# Binder edits against a chlorarachniophyte N6-adenine methyltransferase

The binder covered a surface built mostly from loops on an N6-adenine methyltransferase from Chlorarachniophyceae. One stretch of this surface was rich in acidic and polar residues, a second presented a phenylalanine beside an isoleucine, and a third ran through a lysine, a valine and a tyrosine. The starting design was a helical minibinder of 68 residues.

Target sequence, possibly one domain of the enzyme: MEGKESKKRNKFLLRTKEDGDLNQYWYSLNTIDAMVKEVMENAKVCAFLSTPSVYFSLPKKSELRTNSKVFDLDKRFKKDPGFVEYDFNKPDEIPKEIHGKFDYVVIDPPFITEEVLTLYAKAAKLLLQEEGKILISTLVENAAIVKKLYGGMPCKFQPSIPKLVYQYNFYTNYEASALKETNPEIAG

Starting binder sequence: MRKLTEEEKEELRKRFQEEYPEFYEEHKEELEEIFELGLTEEGQKKIRKLIEKMSKGQQKLLFEYLFR

Modelled complex:
């Protein structure tokens, strides 16, 4: 019944294959759509840390897309005016002119270790305004680390990542709107 | 991040040899590296390369042990 409709309906998923050397795993279309809805409802200027699938799924003419930036090592994206080359091992190299300019950060770390999560937390802290909002995706088992580093609590909506059998959560440091509903792909 | 004990590695090896013998023999070196490294960053990189060739059942077996 469910086929490849998600790739046919989303230009990013259709055109952009995962790069294994960057440890990329794309979310399902339904998961991307829920993330887009969450960010559209809660952000005005978003930094997308290693989450190009969500950034490129934003409505292209939206104020959010125009104001937001995507931070990644994947040079396939370098021609987008919102692209910032970003190595998570080097958060201090984020240009100072954009420090403190974002009201929201989305984070999908390519690795699940506390060391990597700590480096992404440092990047988020540099980029966020006061009272900034965070959406981060990582293992269910990382809940305590996420609470410590990000003040994040698990959302009811869990991401669907088709190539992985092990479970991730979304975590936010605020009461989620779209992500407070169950993901039908996980629950069903 | 947790690493497997020697007993867990031996048990996981035996399970792959019994349930997926052809896959284990074809990918023995990569699997044994993953058993040793676990979910370290290096282990995750090796898993990423192998996962494209694994069935869902093989993945479930591997992660049953890695998440213990």
């Amino acid at each position: 019944m469910e086929g490849k409709e998600s790739k046919k309906r989303n230009k990013f998923l259709l055109r952009t294959k995962e790069d294994g050397d960057l440890n990329q795993y794309w979310y399902s279309l339904n998961t991307i759509d829920a993330m887009v809805k969450e960010v559209m409802e809660n952000a005005k200027v978003c930094a997308f840390l290693s989450t190009p699938s969500v950034y490129f799924s934003l409505p292209k003419k939206s104020e959010l897309r125009t104001n937001s930036k995507v931070f990644d090592l994947d040079k396939r994206f370098k021609k987008d005016p919102g692209f910032v080359e970003y190595d998570f091992n080097k958060p201090d190299e984020i240009p100072k002119e954009i420090h403190g300019k974002f009201d929201y950060v989305v984070i999908d770390p390519p690795f699940i270790t506390e060391e990597v999560l700590t480096l992404y937390a440092k990047a988020a802290k540099l980029l966020l305004q006061e009272e900034g909002k965070i959406l981060i995706s990582t293992l269910v088992e990382n809940a305590a680390i996420v609470k410590k580093l990000y003040g994040g609590m698990p959302c009811k909506f869990q991401p669907s990542i088709p190539k992985l059998v092990y479970q991730y959560n979304f975590y936010t440091n605020y009461e989620a709107s779209a992500l407070k509903e169950t993901n039908p792909e996980i629950a069903g | 991040m947790r690493k497997l004990t020697e007993e867990e590695k031996e048990e996981l090896r035996k399970r792959f040899q019994e349930e997926y013998p052809e896959f284990y023999e074809e990918h023995k070196e990569e699997l044994e590296e993953i058993f040793e490294l676990g979910l370290t960053e290096e282990g995750q990189k090796k898993i990423r390369k192998l996962i494209e060739k694994m069935s869902k059942g093989q993945q479930k077996l591997l992660f049953e042990y890695l998440f213990r």

The structures and effects on binding described here were computed, so they are plausible estimates and not measurements.

At the start, the binder's third helix lay against target Phe111, Ile112 and Tyr25, while its fourth helix covered target Val165 and Tyr166. Each mutant was made from the best design so far and compared with it.

## Q44R and F67Q

The mutant carrying Q44R and F67Q was a far poorer predicted binder than the start. Binder Gln44 had rested against target Phe111 and Ile112 and formed a hydrogen bond to the Ile112 backbone, while binder Phe67 had covered target Leu139 and Tyr166. Both edits made hydrophobic contact sites more polar, but the mutant could not be placed reliably, and their effects could not be separated.

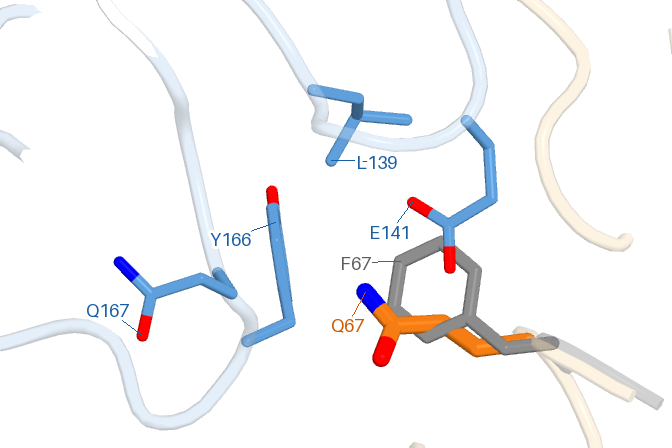
F67Q, overlaid on the earlier pose, near target Leu139 and Tyr166, with the old side chain gray, the new one orange and target residues blue. Dashes in these pictures mark polar contacts in a single prediction; some don't hold up in repeat predictions, and the text doesn't count them.

## Q44L

Predicted affinity fell sharply with Q44L alone, and the binding position became uncertain. Leucine should suit the nonpolar side chains of target Phe111 and Ile112, but its side chain cannot form a hydrogen bond to the Ile112 backbone. This suggested that the amide of binder Gln44 helped fix the helix in place.

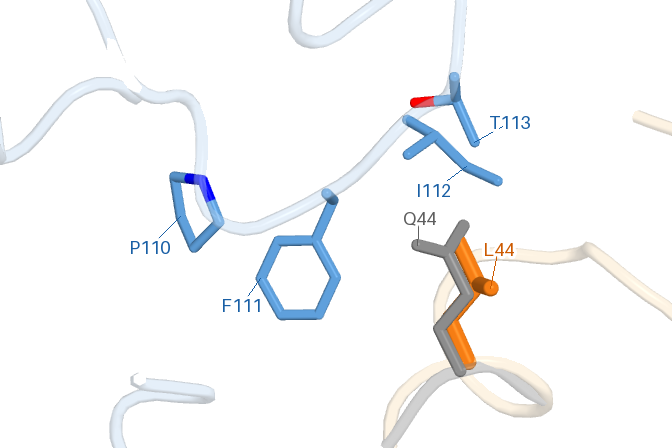
Q44L, overlaid on the earlier pose, beside target Phe111 and Ile112.

## Q44R and E52K

Together, Q44R and E52K were predicted to be very harmful. Binder Glu52 had formed a salt bridge with target Lys163, although it also lay near the like charge of target Glu18. Lysine would reverse both relationships, and arginine at 44 would put a longer, charged group in place of the amide. No dependable complex emerged to show which mattered more.

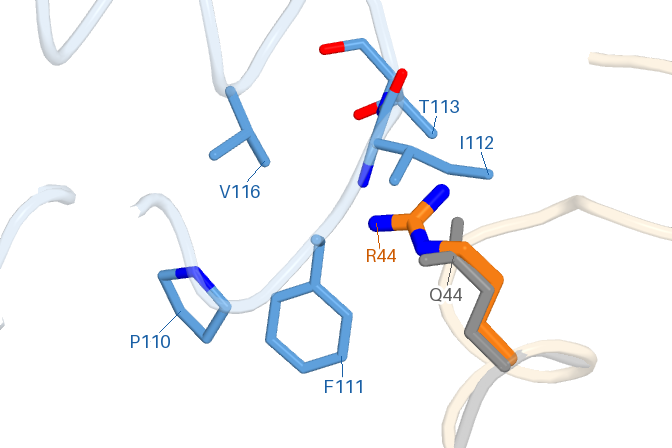
Q44R, overlaid on the earlier pose, among target Pro110, Phe111 and Ile112.

## K45P and F63M

The K45P and F63M mutant was predicted to bind much more weakly, and its placement was unreliable. Binder Lys45 had lain against target Phe111, and binder Phe63 against target Tyr166. Proline may have distorted the third helix next to Gln44, while methionine gave up an aromatic ring. Neither edit was tested alone.

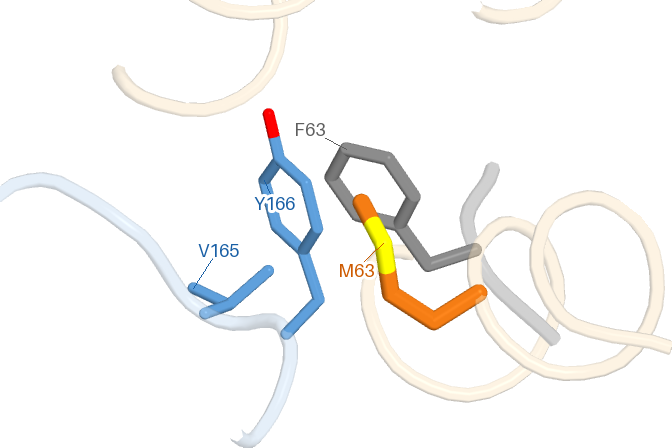
F63M beside target Val165 and Tyr166.

## Q44V and Q59E

Combining Q44V with Q59E caused a large drop in predicted affinity and left the docking unresolved. Valine is short, favors helices less than glutamine, and cannot supply the hydrogen bond to target Ile112. Glutamate at binder position 59 added a charge where glutamine had touched target Val165. Either could have contributed.

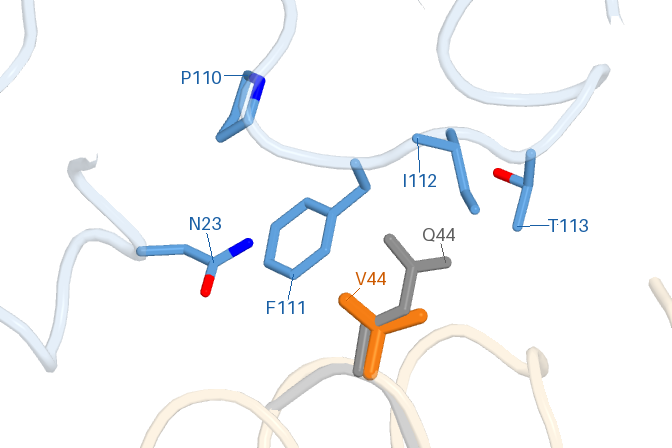
Q44V, overlaid on the earlier pose, near target Phe111, Ile112 and Thr113.

## L39F and E52Y

L39F with E52Y gave a much poorer predicted binder, without a trustworthy bound structure. Binder Leu39, in a loop, had contacted target Ile112, and phenylalanine kept that position hydrophobic while enlarging it. Tyrosine at 52 added bulk and removed the charge that had paired with target Lys163.

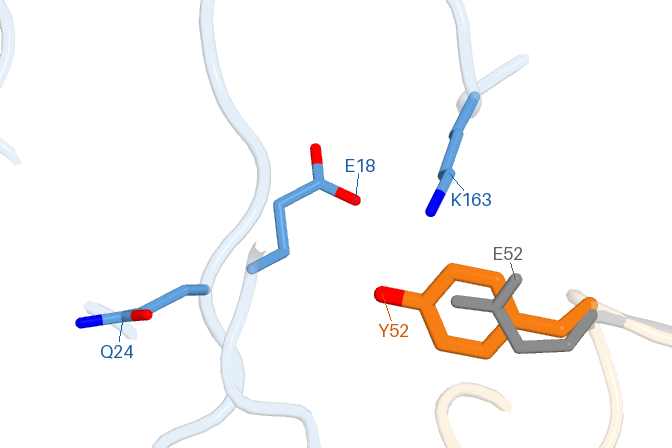
E52Y, overlaid on the earlier pose, near target Glu18 and Lys163.

## E41D and F63Y

The pair E41D and F63Y was predicted to weaken binding greatly. Aspartate kept the charge of binder Glu41 but shortened the chain that had leaned on target Phe111, and it is less favorable in a helix. Tyrosine added a hydroxyl to the ring facing target Tyr166. Both edits were chemically modest, and the uncertain structure did not explain so large a loss.

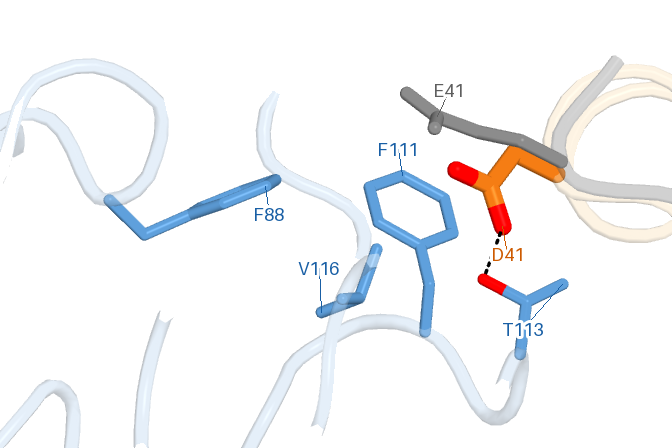
E41D near target Phe88, Phe111 and Val116.

## L39F

On its own, L39F was predicted to be harmless, though it brought no clear gain. Binder Phe39 kept the contact with target Ile112 and also reached Leu139. However, binder Met1 left target Ile112 and Thr113, and Gln44 stopped packing against Ile112, so gains and losses may have canceled. The result pointed to E52Y, alone or in combination, as the problem in the earlier pair. The starting design remained the best design so far.

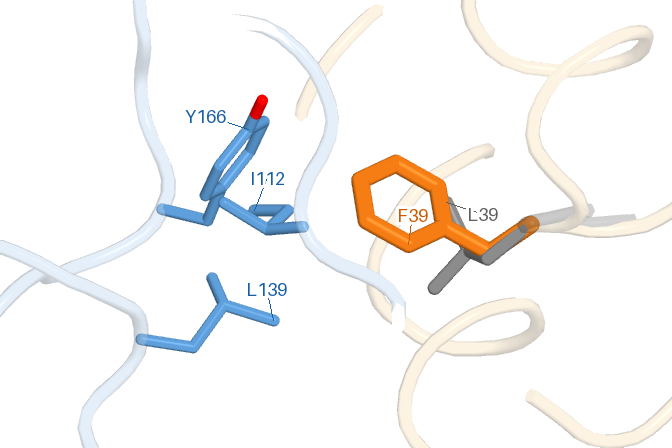
L39F among target Ile112, Leu139 and Tyr166.

## K45R and F67L

The mutant with K45R and F67L was predicted to bind more tightly. Binder Arg45 lay against target Phe111 as lysine had, and its flat guanidinium group may have suited the ring better. Binder Leu67 kept the contact with target Tyr166 but lost the one with Leu139. These contacts did not account for the gain, and neither edit could be credited alone. Both were carried forward in the new best design so far.

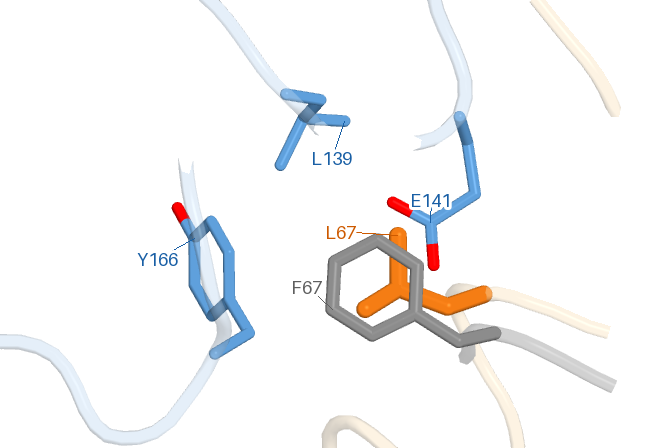
F67L near target Leu139, Glu141 and Tyr166.

## Q44L and K56Y

Predicted affinity fell when Q44L and K56Y were added. Binder Leu44 still touched target Phe111 and Ile112, and binder Tyr56 still touched target Val165, but the hydrogen bonds to the backbones of target Ile112 and Pro162 were gone. Binder Ile51 also lost contact with target Tyr25, and Glu52 no longer packed against target Lys163. Added contacts from binder Phe63 to target Val165 and from Leu67 to Leu139 evidently did not compensate. Nonpolar contact seemed a poor substitute for the two hydrogen bonds.

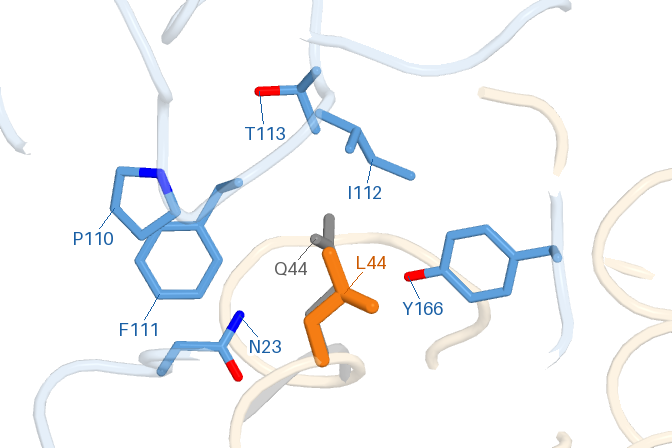
Q44L near target Pro110, Phe111 and Ile112.

## Q44W and K60G

Q44W and K60G together were predicted to be severely harmful, and no credible binding arrangement was found. Tryptophan put a bulky ring in place of the amide that had bonded to target Ile112. Glycine removed the side chain with which binder Lys60 had touched target Val165 and may also have loosened the fourth helix.

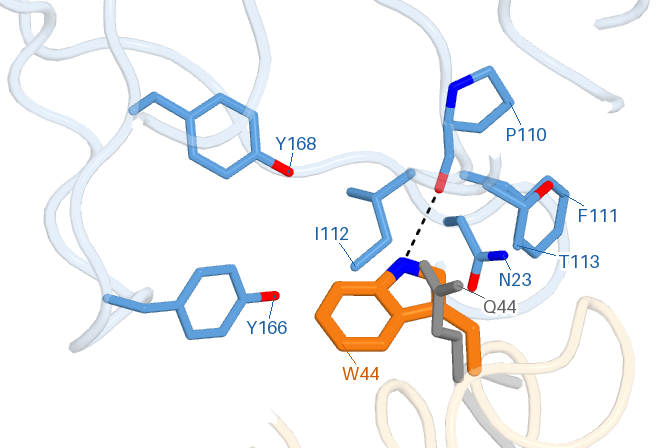
Q44W surrounded by target Asn23, Phe111, Ile112 and Tyr166.

## K60R

The single edit K60R made a poorer predicted binder. Arginine kept the positive charge and lay against target Val165 just as binder Lys60 had, so the contacts offered no explanation. Lysine was kept.

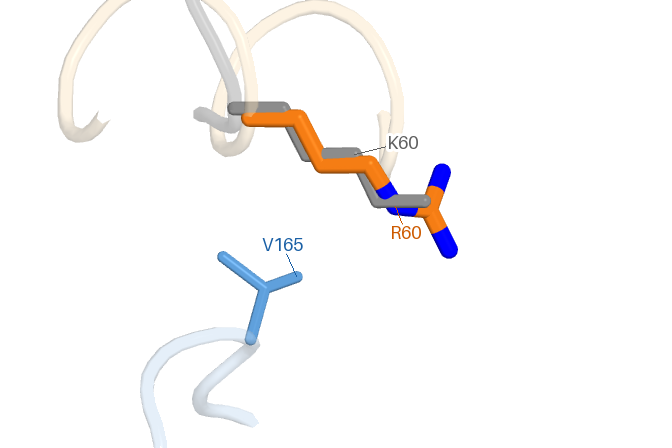
K60R beside target Val165.

## E41V

E41V was predicted to be helpful. Binder position 41, in the third helix, contacted target Phe111 both before and after the edit. The likely benefit was the replacement of a carboxylate, which prefers to stay hydrated, with a small hydrophobic group beside the aromatic ring. This mutant became the best design so far.

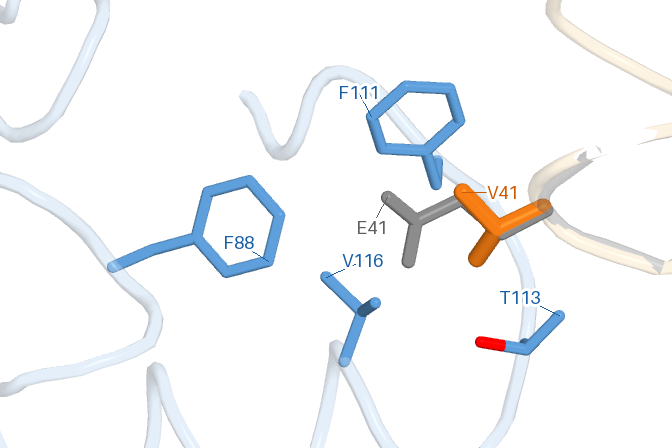
E41V near target Phe88, Phe111, Thr113 and Val116.

## I51Q and K60R

Predicted affinity rose with I51Q and K60R. Binder Ile51 had only packed against target Tyr25, whereas Gln51 kept that contact and added hydrogen bonds to Tyr25 and the backbone of target Lys163. Binder Arg60 settled against target Val165, which lysine had only grazed in the preceding design, and Phe63 reached Val165 too. Binder Arg48 lost its salt bridge with target Glu18 but gained a hydrogen bond to Asn23. Two close pairs of like charges also disappeared, binder Arg48 with target Lys163 and binder Glu52 with target Glu18.

Because K60R alone had been unfavorable, Gln51 was the likelier source of the gain, although it was never isolated and the background now included Val41. Both edits were retained in the best design so far.

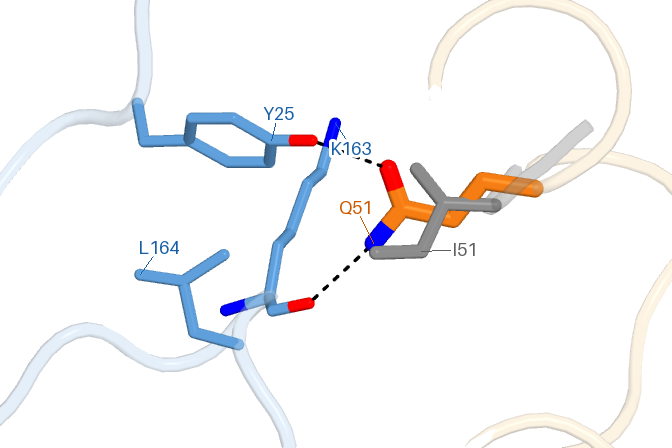
I51Q near target Tyr25, Lys163 and Leu164.

## M1Q and Q59H

The M1Q and Q59H mutant was predicted to bind more weakly and was not kept. Binder Met1 had rested on target Ile112 and Thr113, but the more polar Gln1 made no persistent contact. Binder His59 touched target Val165 as glutamine had. Loss of the methionine contacts was the visible change, although an effect of histidine could not be excluded.

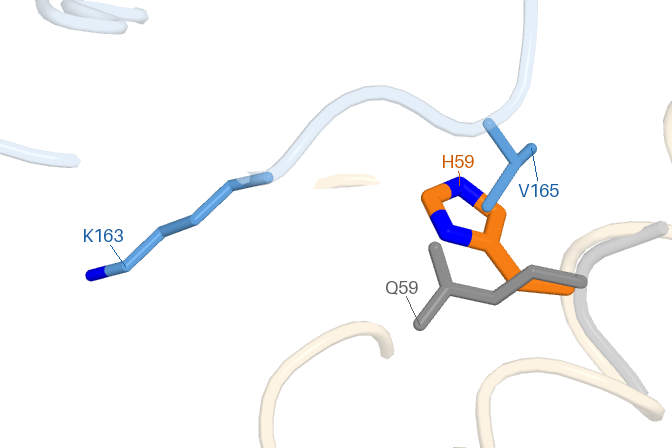
Q59H near target Lys163 and Val165.

## The final design and what the predictions favor

The best design overall carried E41V, K45R, I51Q, K60R and F67L. It was a far better predicted binder than the start, and its interface was modelled with confidence. In this complex, binder Arg45 also formed a hydrogen bond to the backbone of target Asp21, and Leu67 contacted target Leu139 as well as Tyr166.

Final binder sequence: MRKLTEEEKEELRKRFQEEYPEFYEEHKEELEEIFELGLTVEGQRKIRKLQEKMSKGQQRLLFEYLLR

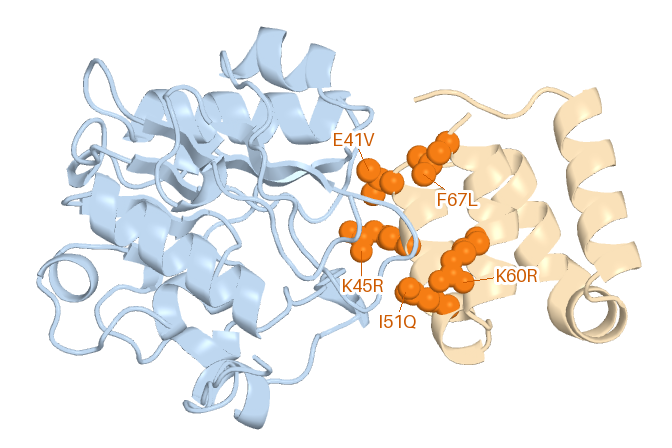
The whole final complex, with the target pale blue, the binder pale orange and the side chains that differ from the start as orange spheres.

The predictions favored hydrophobic contact around a few well-placed hydrogen bonds. At target Phe111 and Ile112, they favored glutamine at binder position 44, since every mutant that replaced it fared worse, although only leucine was tested alone. Around it they favored a small nonpolar residue at 41, a long basic one at 45, methionine at 1, and either leucine or phenylalanine at 39.

The polar stretch from target Asn23 to Tyr25 suited hydrogen-bonding side chains, supplied by binder Arg48, which was never edited, and Gln51. Binder Lys56 bonded to the backbone of target Pro162, while Gln59, Arg60, Phe63 and Leu67 covered target Val165, Tyr166 and Leu139. Arginine at 60 was favorable only in a design that also had Val41 and Gln51.

The predictions argued against trading a hydrogen bond to the target backbone for nonpolar bulk. More tentatively, because these edits came only in pairs, they disfavored proline or glycine in the contacting helices and replacement of binder Glu52 or Phe63.